Substitutions in a minibinder against ribosomal RNA small subunit methyltransferase G

The target was ribosomal RNA small subunit methyltransferase G from Thermotogota.

Target sequence: MNLILTTDKKEKIEKYLRLLISSKHNLTAIKDLSEAYQKHFLDVALPLSNILLEGDFIDIGTGGGVPGVLCAILFPDSRWTLLDSVRKKVQEVERFVNELGLTNVRVLHQRVEEHAKTCKCGYDGAFLRAVTRADICLEYAAPLLRMNGKVYLYKGPSWQNEKSFADIAAELLGLSFEQTIRYQLEDGSNRNLIIYKKIKETPVKYPRRVGLALKRPLGGN

Starting binder sequence: GEITVSKTISDGKIYVKFTFNDDGIITFTFKVKGKEIVIEFPEKNFDEDQEKKFANAVKFLAEENGVEFDEEELEKDIKKLFKKFIKLLK

In silico complex, binder last:
Amino acid sequence: MNLILTTDKKEKIEKYLRLLISSKHNLTAIKDLSEAYQKHFLDVALPLSNILLEGDFIDIGTGGGVPGVLCAILFPDSRWTLLDSVRKKVQEVERFVNELGLTNVRVLHQRVEEHAKTCKCGYDGAFLRAVTRADICLEYAAPLLRMNGKVYLYKGPSWQNEKSFADIAAELLGLSFEQTIRYQLEDGSNRNLIIYKKIKETPVKYPRRVGLALKRPLGGN
Amino acid sequence: GEITVSKTISDGKIYVKFTFNDDGIITFTFKVKGKEIVIEFPEKNFDEDQEKKFANAVKFLAEENGVEFDEEELEKDIKKLFKKFIKLLK
Repeated sequence: MNLILTTDKKEKIEKYLRLLISSKHNLTAIKDLSEAYQKHFLDVALPLSNILLEGDFIDIGTGGGVPGVLCAILFPDSRWTLLDSVRKKVQEVERFVNELGLTNVRVLHQRVEEHAKTCKCGYDGAFLRAVTRADICLEYAAPLLRMNGKVYLYKGPSWQNEKSFADIAAELLGLSFEQTIRYQLEDGSNRNLIIYKKIKETPVKYPRRVGLALKRPLGGN
Repeated sequence: GEITVSKTISDGKIYVKFTFNDDGIITFTFKVKGKEIVIEFPEKNFDEDQEKKFANAVKFLAEENGVEFDEEELEKDIKKLFKKFIKLLK
């Protein structure tokens, strides 16, 4: 079902954005609610307006909970794991989830490579925003996906510089490019959501040991 | 692109365009108050539900920009344009 903003969702979105921008742990540089609505909420929601999210999802490198908390509010029948390796970020996002009364979210303090050892093929989709180069993101996500599951990459206007690396990695990981959604924020910023679909099993060697994807990306240096 | 259909709908407030280019890429574009969303995918990823999903995305963008529209008329106009696009693909 496509995105519908009920009064309840709108209230939770505003409450979340206020918690995020007022956090003492500096989870975002944005301090203005109107700017947070644009650069966090609409950045997440605009490209998802034609997408149905059902099932189990992971937000890899969730940070302050963008996009994961917002997606959990927008799609209450979906289930979300918000993963980050930084303890203080996880603790603060757990506080947000509790204050918002969200029952479809769990927050995990773990490296994605370690998580994959116990949760292979556990998710219908993986979201990555402001994490790293696209090919590395694909290595983190692919082992976690069920067959036909999808990777959702939020990227800026220079994403085209990463596309050839991402396509090389996708072939090795059993992923196929599905679509790109380009959109603009109020300030004229150009944004992209890129979607890859798992069409073949990911070789069991992926993800490689902690840190290796960053050191030797599958798409090359 | 090689095939293009487009129309301004909802009393000039909403622009919709469908294209298919020589590289086999289908593009859906809509614009409301100068804000544009572009969805691009290979023809092989085209499915029958995409027109309805696209119409819902247009409604979301229009609502976020405070643009009033007749929901039934908007859906009818998009469906008509989409049927024209599909006929030209054949």

All structures and binding outcomes here were computed, and none was measured.

1. The first candidate combined p.Val38Ile in the binder's fourth strand with p.Lys52Arg and p.Phe60Leu in its first helix. Val38 paired backbones with target Arg182, Lys52 had no steady contact, and Phe60 lay against target Leu3, Leu5, Ala45, Leu46 and Ser49. The set was predicted to weaken binding greatly. Ile38 behaved like valine and Arg52 stayed free, but Leu60 reached only Leu46 and Ser49, suggesting that it covered too little of this hydrophobic patch.

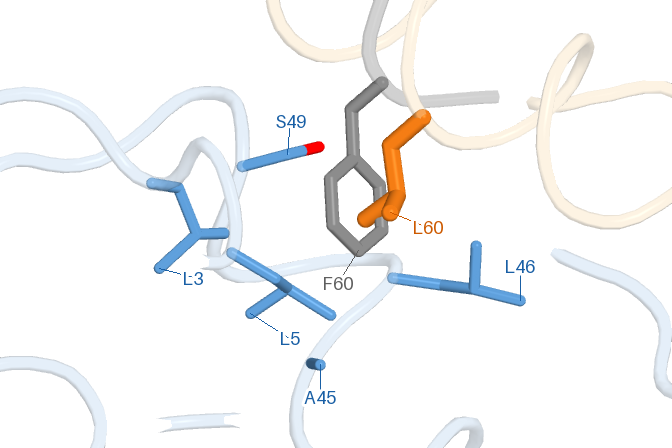
Binder p.Phe60Leu, with the old side chain gray, the new one orange, and target Leu3, Leu5, Ala45, Leu46 and Ser49 blue. Here and below, any dashes link polar atoms that lie close in one sampled model; only those that persist from model to model count as bonds in the text.

2. Next came p.Glu40Arg, p.Asn56Gln and p.Glu64Asp. Strand residue Glu40 paired backbones with target Thr180 and formed a salt bridge with Arg182. On the helix, Asn56 grazed target Asn2 and Ser49, while Glu64 hydrogen-bonded to target Tyr37 and touched Leu42. Predicted binding weakened sharply. No reliable pose emerged, so repulsion between Arg40 and target Arg182 remained only a possible cause.

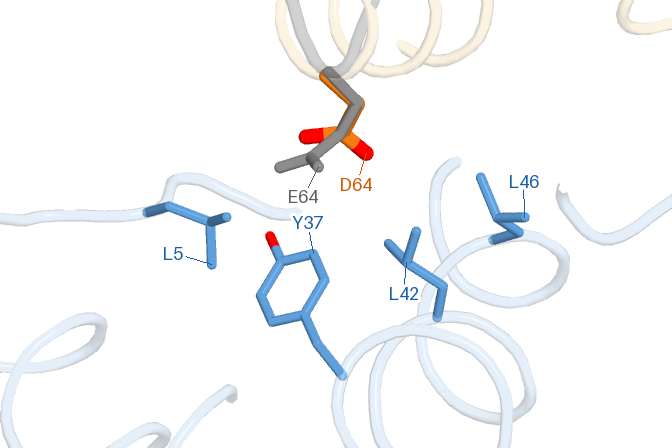
Binder p.Glu64Asp, overlaid on the earlier pose, near target Tyr37 and Leu42.

3. Substitutions p.Glu40Pro and p.Phe60Met replaced the strand partner of target Thr180 and the ring on the hydrophobic patch. They were predicted to weaken binding severely, and the binder could not be placed with confidence. Proline lacks a backbone amide hydrogen and may have disrupted strand pairing.

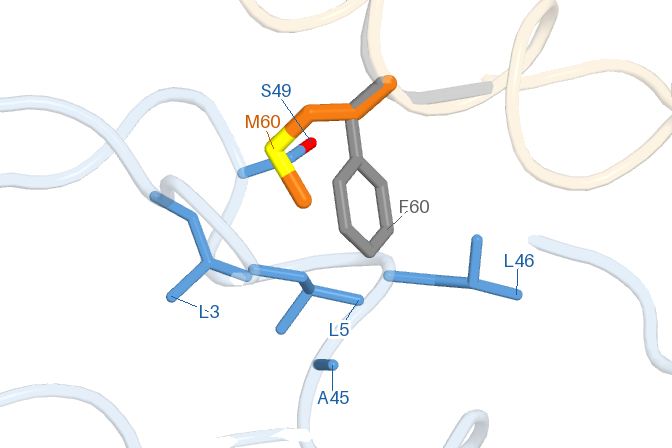
Binder p.Phe60Met, overlaid on the earlier pose, near target Leu3, Leu5 and Leu46.

4. This candidate paired p.Phe60Leu with p.Glu64Ile, altering the helix where it met the target's hydrophobic patch, Tyr37 and Leu42. Much weaker binding was predicted. Leu60 kept only target Leu3, Leu5 and Ser49, and Ile64 only Leu42. Both the reduced coverage and the lost hydrogen bond to Tyr37 plausibly contributed.

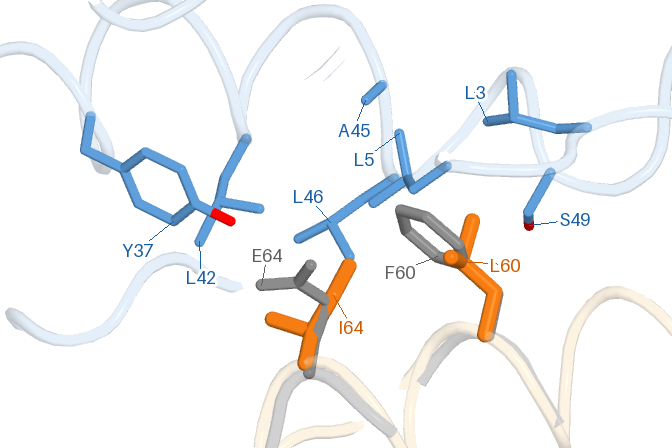
Binder p.Phe60Leu and p.Glu64Ile with target Leu3, Leu5, Tyr37, Leu42 and Leu46.

5. Along the fourth strand and following loop, p.Ile37Val, p.Pro42Leu and p.Asn45Asp changed residues that touched target Leu46, Phe177 and Glu178, respectively. Together they were predicted to weaken binding greatly. Val37 no longer reached Leu46, Leu42 only skimmed Phe177, and Asp45 put a negative charge beside Glu178. Looser packing and repulsion were likely causes.

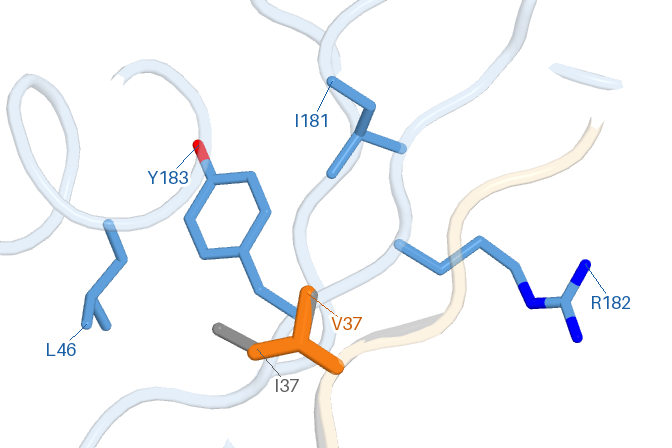
Binder p.Ile37Val with target Leu46, Ile181, Arg182 and Tyr183.

6. The strand substitutions p.Glu40Asp and p.Phe41His replaced the partner of target Thr180 and Arg182 and a ring resting on target Gln179. Modelled binding became far weaker. Both new residues kept the same interactions, so the contacts did not explain the loss.

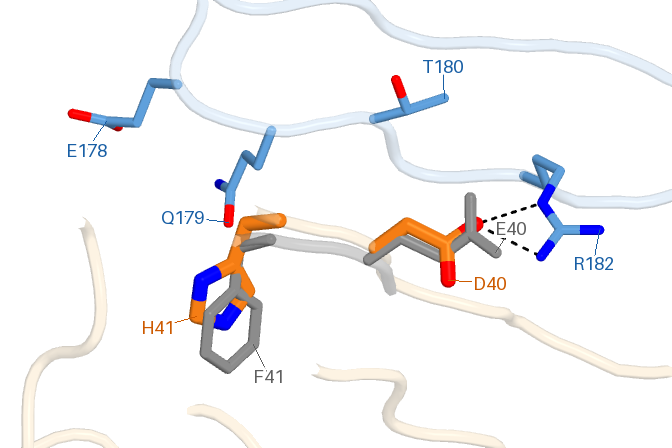
Binder p.Glu40Asp and p.Phe41His with target Gln179, Thr180 and Arg182.

7. In p.Phe41Met with p.Asn56Ser, the outgoing phenylalanine lay on target Gln179, and the asparagine only brushed target Asn2 and Ser49. The pair was predicted to strengthen binding and became the best design so far. Met41 retained Gln179, while Ser56 settled against Asn2 and hydrogen-bonded to the backbone of target Leu3 and Ser49. A small hydroxyl side chain probably suited this close approach, although the methionine's share could not be separated.

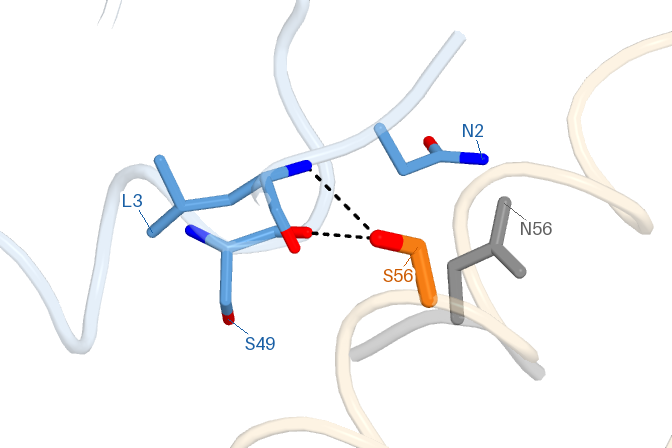
Binder p.Asn56Ser with target Asn2, Leu3 and Ser49.

8. On that design, p.Lys52Thr, p.Phe54Asn and p.Ser56Thr altered the helix. Lys52 and Phe54 grazed target Asn2 and Asn50, respectively, and Ser56 bonded to the target backbone. Predicted binding was about unchanged, and the substitutions were not kept. Thr56 traded those bonds for one to Asn2, while binder Gln50, Lys53 and Asn54 gained hydrogen bonds to Asn50. Gains and losses may have cancelled.

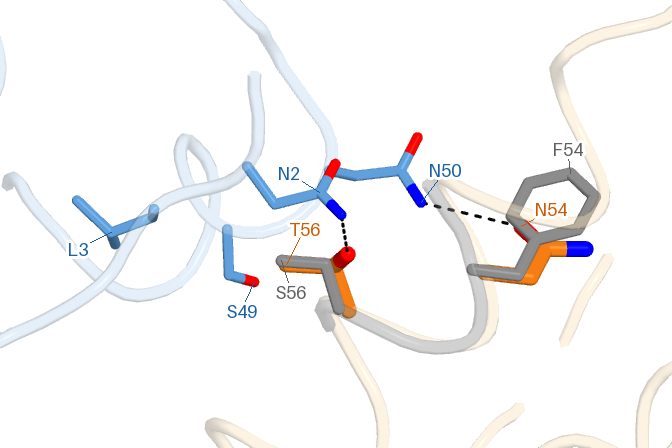
Binder p.Ser56Thr and p.Phe54Asn with target Asn2, Leu3, Ser49 and Asn50.

9. The next candidate carried p.Glu36Asn and p.Phe60His. Strand residue Glu36 skimmed target Arg182 to Gln184, and Phe60 covered the hydrophobic patch, now including target Phe41 and Leu42. A large weakening of binding was predicted. Asn36 stayed peripheral, while His60 bonded to the backbone of target Leu3 but left most of the patch, and binder Ile37 lost target Leu46. The polar ring seemed poorly matched to this nonpolar surface.

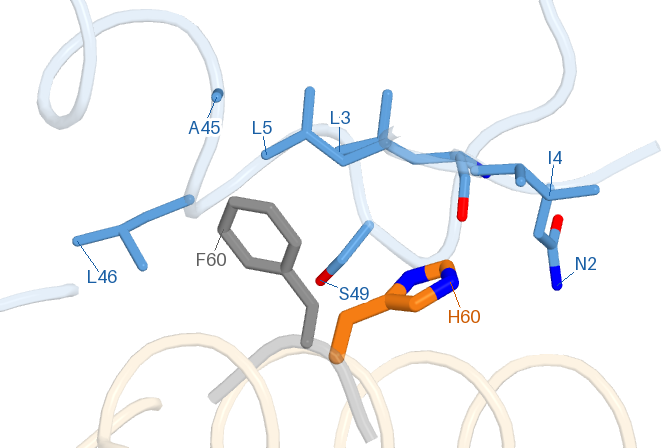
Binder p.Phe60His with target Asn2, Leu3, Leu5, Leu46 and Ser49.

10. Substitutions p.Lys31Leu, p.Glu36Asp and p.Lys53Asn came together. Lys31, in the third strand, had no steady contact, Glu36 brushed target Arg182 to Gln184, and helix residue Lys53 leaned on target Asn50. This candidate was predicted to strengthen binding and became the best design so far. Leu31 and Asp36 added no contacts, but Asn53 kept the packing and hydrogen-bonded to the Asn50 backbone. That bond was a plausible, though not isolated, source of the gain.

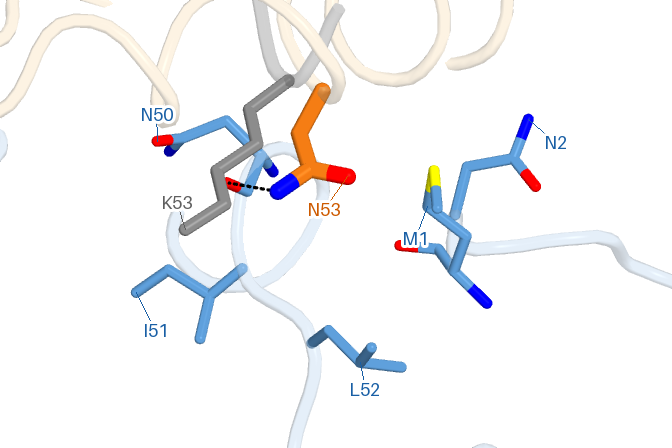
Binder p.Lys53Asn with target Asn2, Asn50, Ile51 and Leu52.

11. With those substitutions carried forward, p.Ile37Trp, p.Ile39Leu and p.Glu64Leu followed. On the strand, Ile37 touched target Leu46 and Ile39 touched target Asn50 and Ile181; on the helix, Glu64 bonded to target Tyr37. Binding was predicted to weaken. Trp37 hydrogen-bonded to target Leu46 and Ser49, Leu39 met Gln179 and Ile181, and Leu64 met Leu42 and Leu46. However, the Tyr37 bond disappeared, as did the hydrogen bonds from binder Ser56 and Ala57, perhaps because the bulky indole crowded the helix.

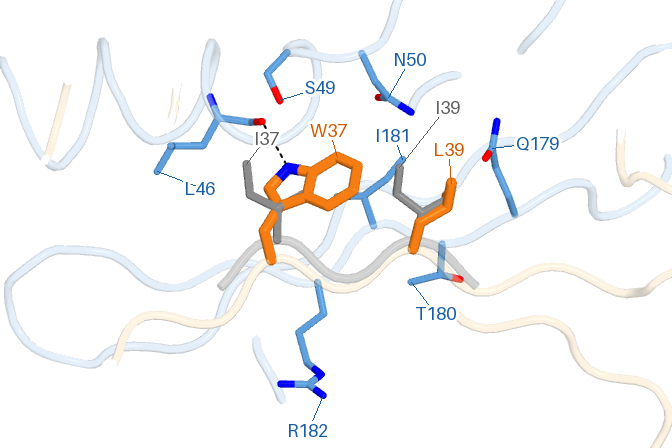
Binder p.Ile37Trp and p.Ile39Leu with target Leu46, Ser49, Asn50, Gln179 and Ile181.

12. This candidate joined p.Asn45Asp, p.Ser56Tyr and p.Phe60Met. Asn45 bonded to the target backbone at Phe177 and Glu178, Ser56 did so at Leu3 and Ser49, and Phe60 covered the patch. The combination was predicted to weaken binding drastically and gave no trustworthy pose. Repulsion at position 45, crowding at 56 and loss of the ring at 60 were all possible causes.

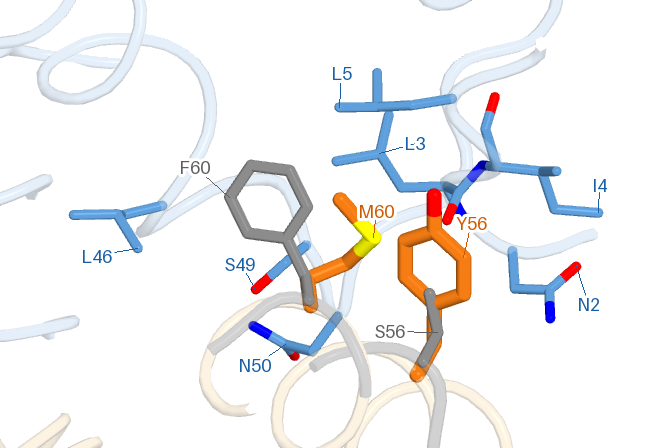
Binder p.Phe60Met and p.Ser56Tyr, overlaid on the earlier pose, near target Asn2, Leu3, Leu46 and Ser49.

13. Substitution p.Val38Thr changed the strand partner of target Arg182, and p.Glu68Pro changed a loop residue without a steady contact. They left predicted binding essentially level and were not retained. Thr38 preserved both pairing and packing, consistent with threonine sharing valine's branched, strand-favoring shape.

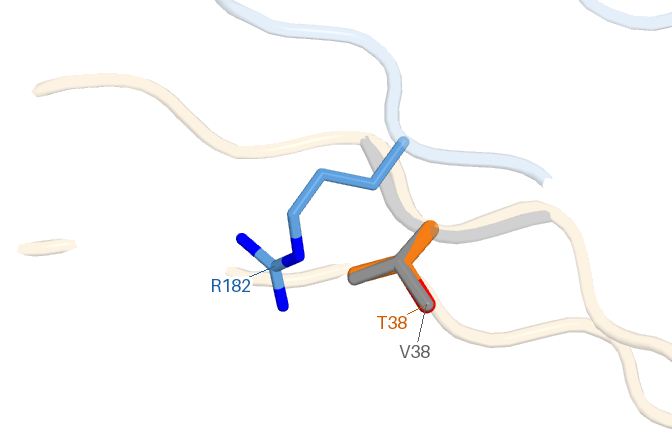
Binder p.Val38Thr beside target Arg182.

14. Next were p.Glu40Tyr, p.Leu61Ala and p.Glu64Asp. Glu40 paired with target Thr180, helix residue Leu61 grazed target Leu46, and Glu64 met target Tyr37 and Leu42. Computed binding weakened greatly. The pose shifted, Tyr40 merely brushed target Arg182, and neither Ala61 nor Asp64 held a steady contact. The strand and helix appeared to have loosened together.

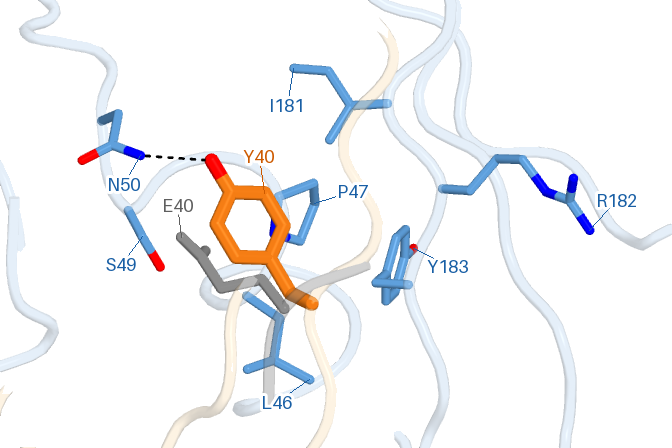
Binder p.Glu40Tyr, with the old binder overlaid on the new pose, near target Ile181, Arg182 and Tyr183.

15. In p.Asp36Glu, p.Glu40Leu and p.Ser56His, the old residues respectively skimmed target Arg182 to Gln184, paired with Thr180, and bonded to Leu3 and Ser49. The set was predicted to weaken binding severely. Glu36 remained peripheral, and Leu40 kept the pairing while resting on Arg182. His56 bonded to target Asn2 instead, and binder Phe60 and Glu64 lost packing against target Phe41 and Tyr37, suggesting that histidine nudged the helix away.

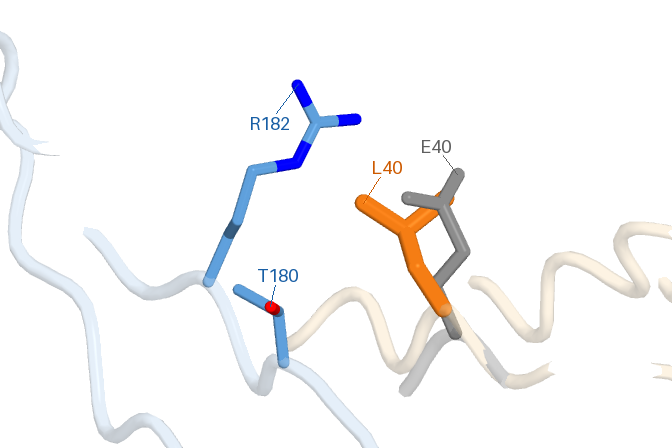
Binder p.Glu40Leu with target Thr180 and Arg182.

16. Another candidate combined p.Gly34Ser, p.Asn45Arg and p.Asn53Thr. Loop residue Gly34 lightly touched target Gln184, Asn45 bonded to the backbone of target Phe177 and Glu178, and Asn53 to that of target Asn50. Far weaker binding was predicted. Without a dependable pose, loss of the asparagines' bonds or of glycine's flexibility could only be suspected.

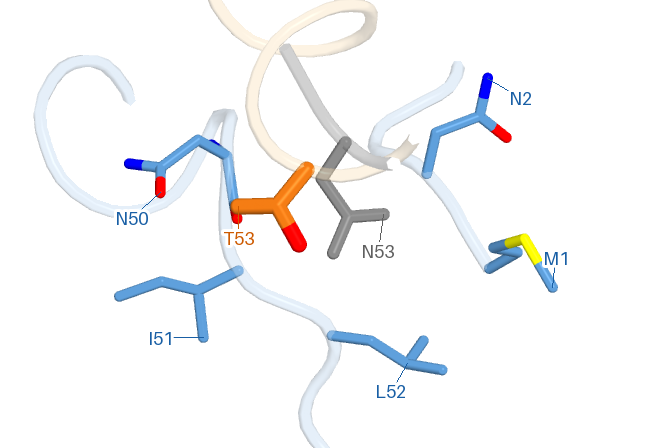
Binder p.Asn53Thr, overlaid on the earlier pose, near target Asn50, Ile51 and Leu52.

Candidate 10 was the best overall, carrying p.Lys31Leu, p.Glu36Asp, p.Phe41Met, p.Lys53Asn and p.Asn56Ser. It was predicted to bind more strongly than the starting design, with a confidently modelled interface.

Final binder sequence: GEITVSKTISDGKIYVKFTFNDDGIITFTFLVKGKDIVIEMPEKNFDEDQEKNFASAVKFLAEENGVEFDEEELEKDIKKLFKKFIKLLK

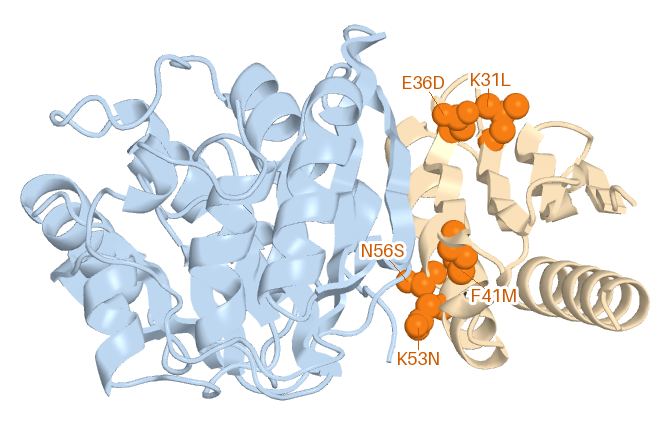
The final complex, with the target pale blue, the binder pale orange, and side chains that differ from the start as orange spheres.

The predictions favored a binder that paired a strand with target Thr180 and Arg182 and laid a helix across the hydrophobic patch around target Leu3, Leu5 and Leu46. On the strand, they favored nonpolar Ile37, Ile39, Met41 and Pro42, valine or threonine at 38, and glutamate at 40, followed by neutral Asn45 in the loop. On the helix, they favored aromatic Phe60 on the patch, compact polar Asn53 and Ser56 bonding to the target backbone, and Glu64, long enough to reach target Tyr37.

They disfavored leucine, methionine or histidine at binder position 60, bulky residues at 56, shorter or nonpolar ones at 64, every replacement tried at 37 and 40, and either charge at 45. Because every candidate combined substitutions, each of these single-position preferences remained an inference.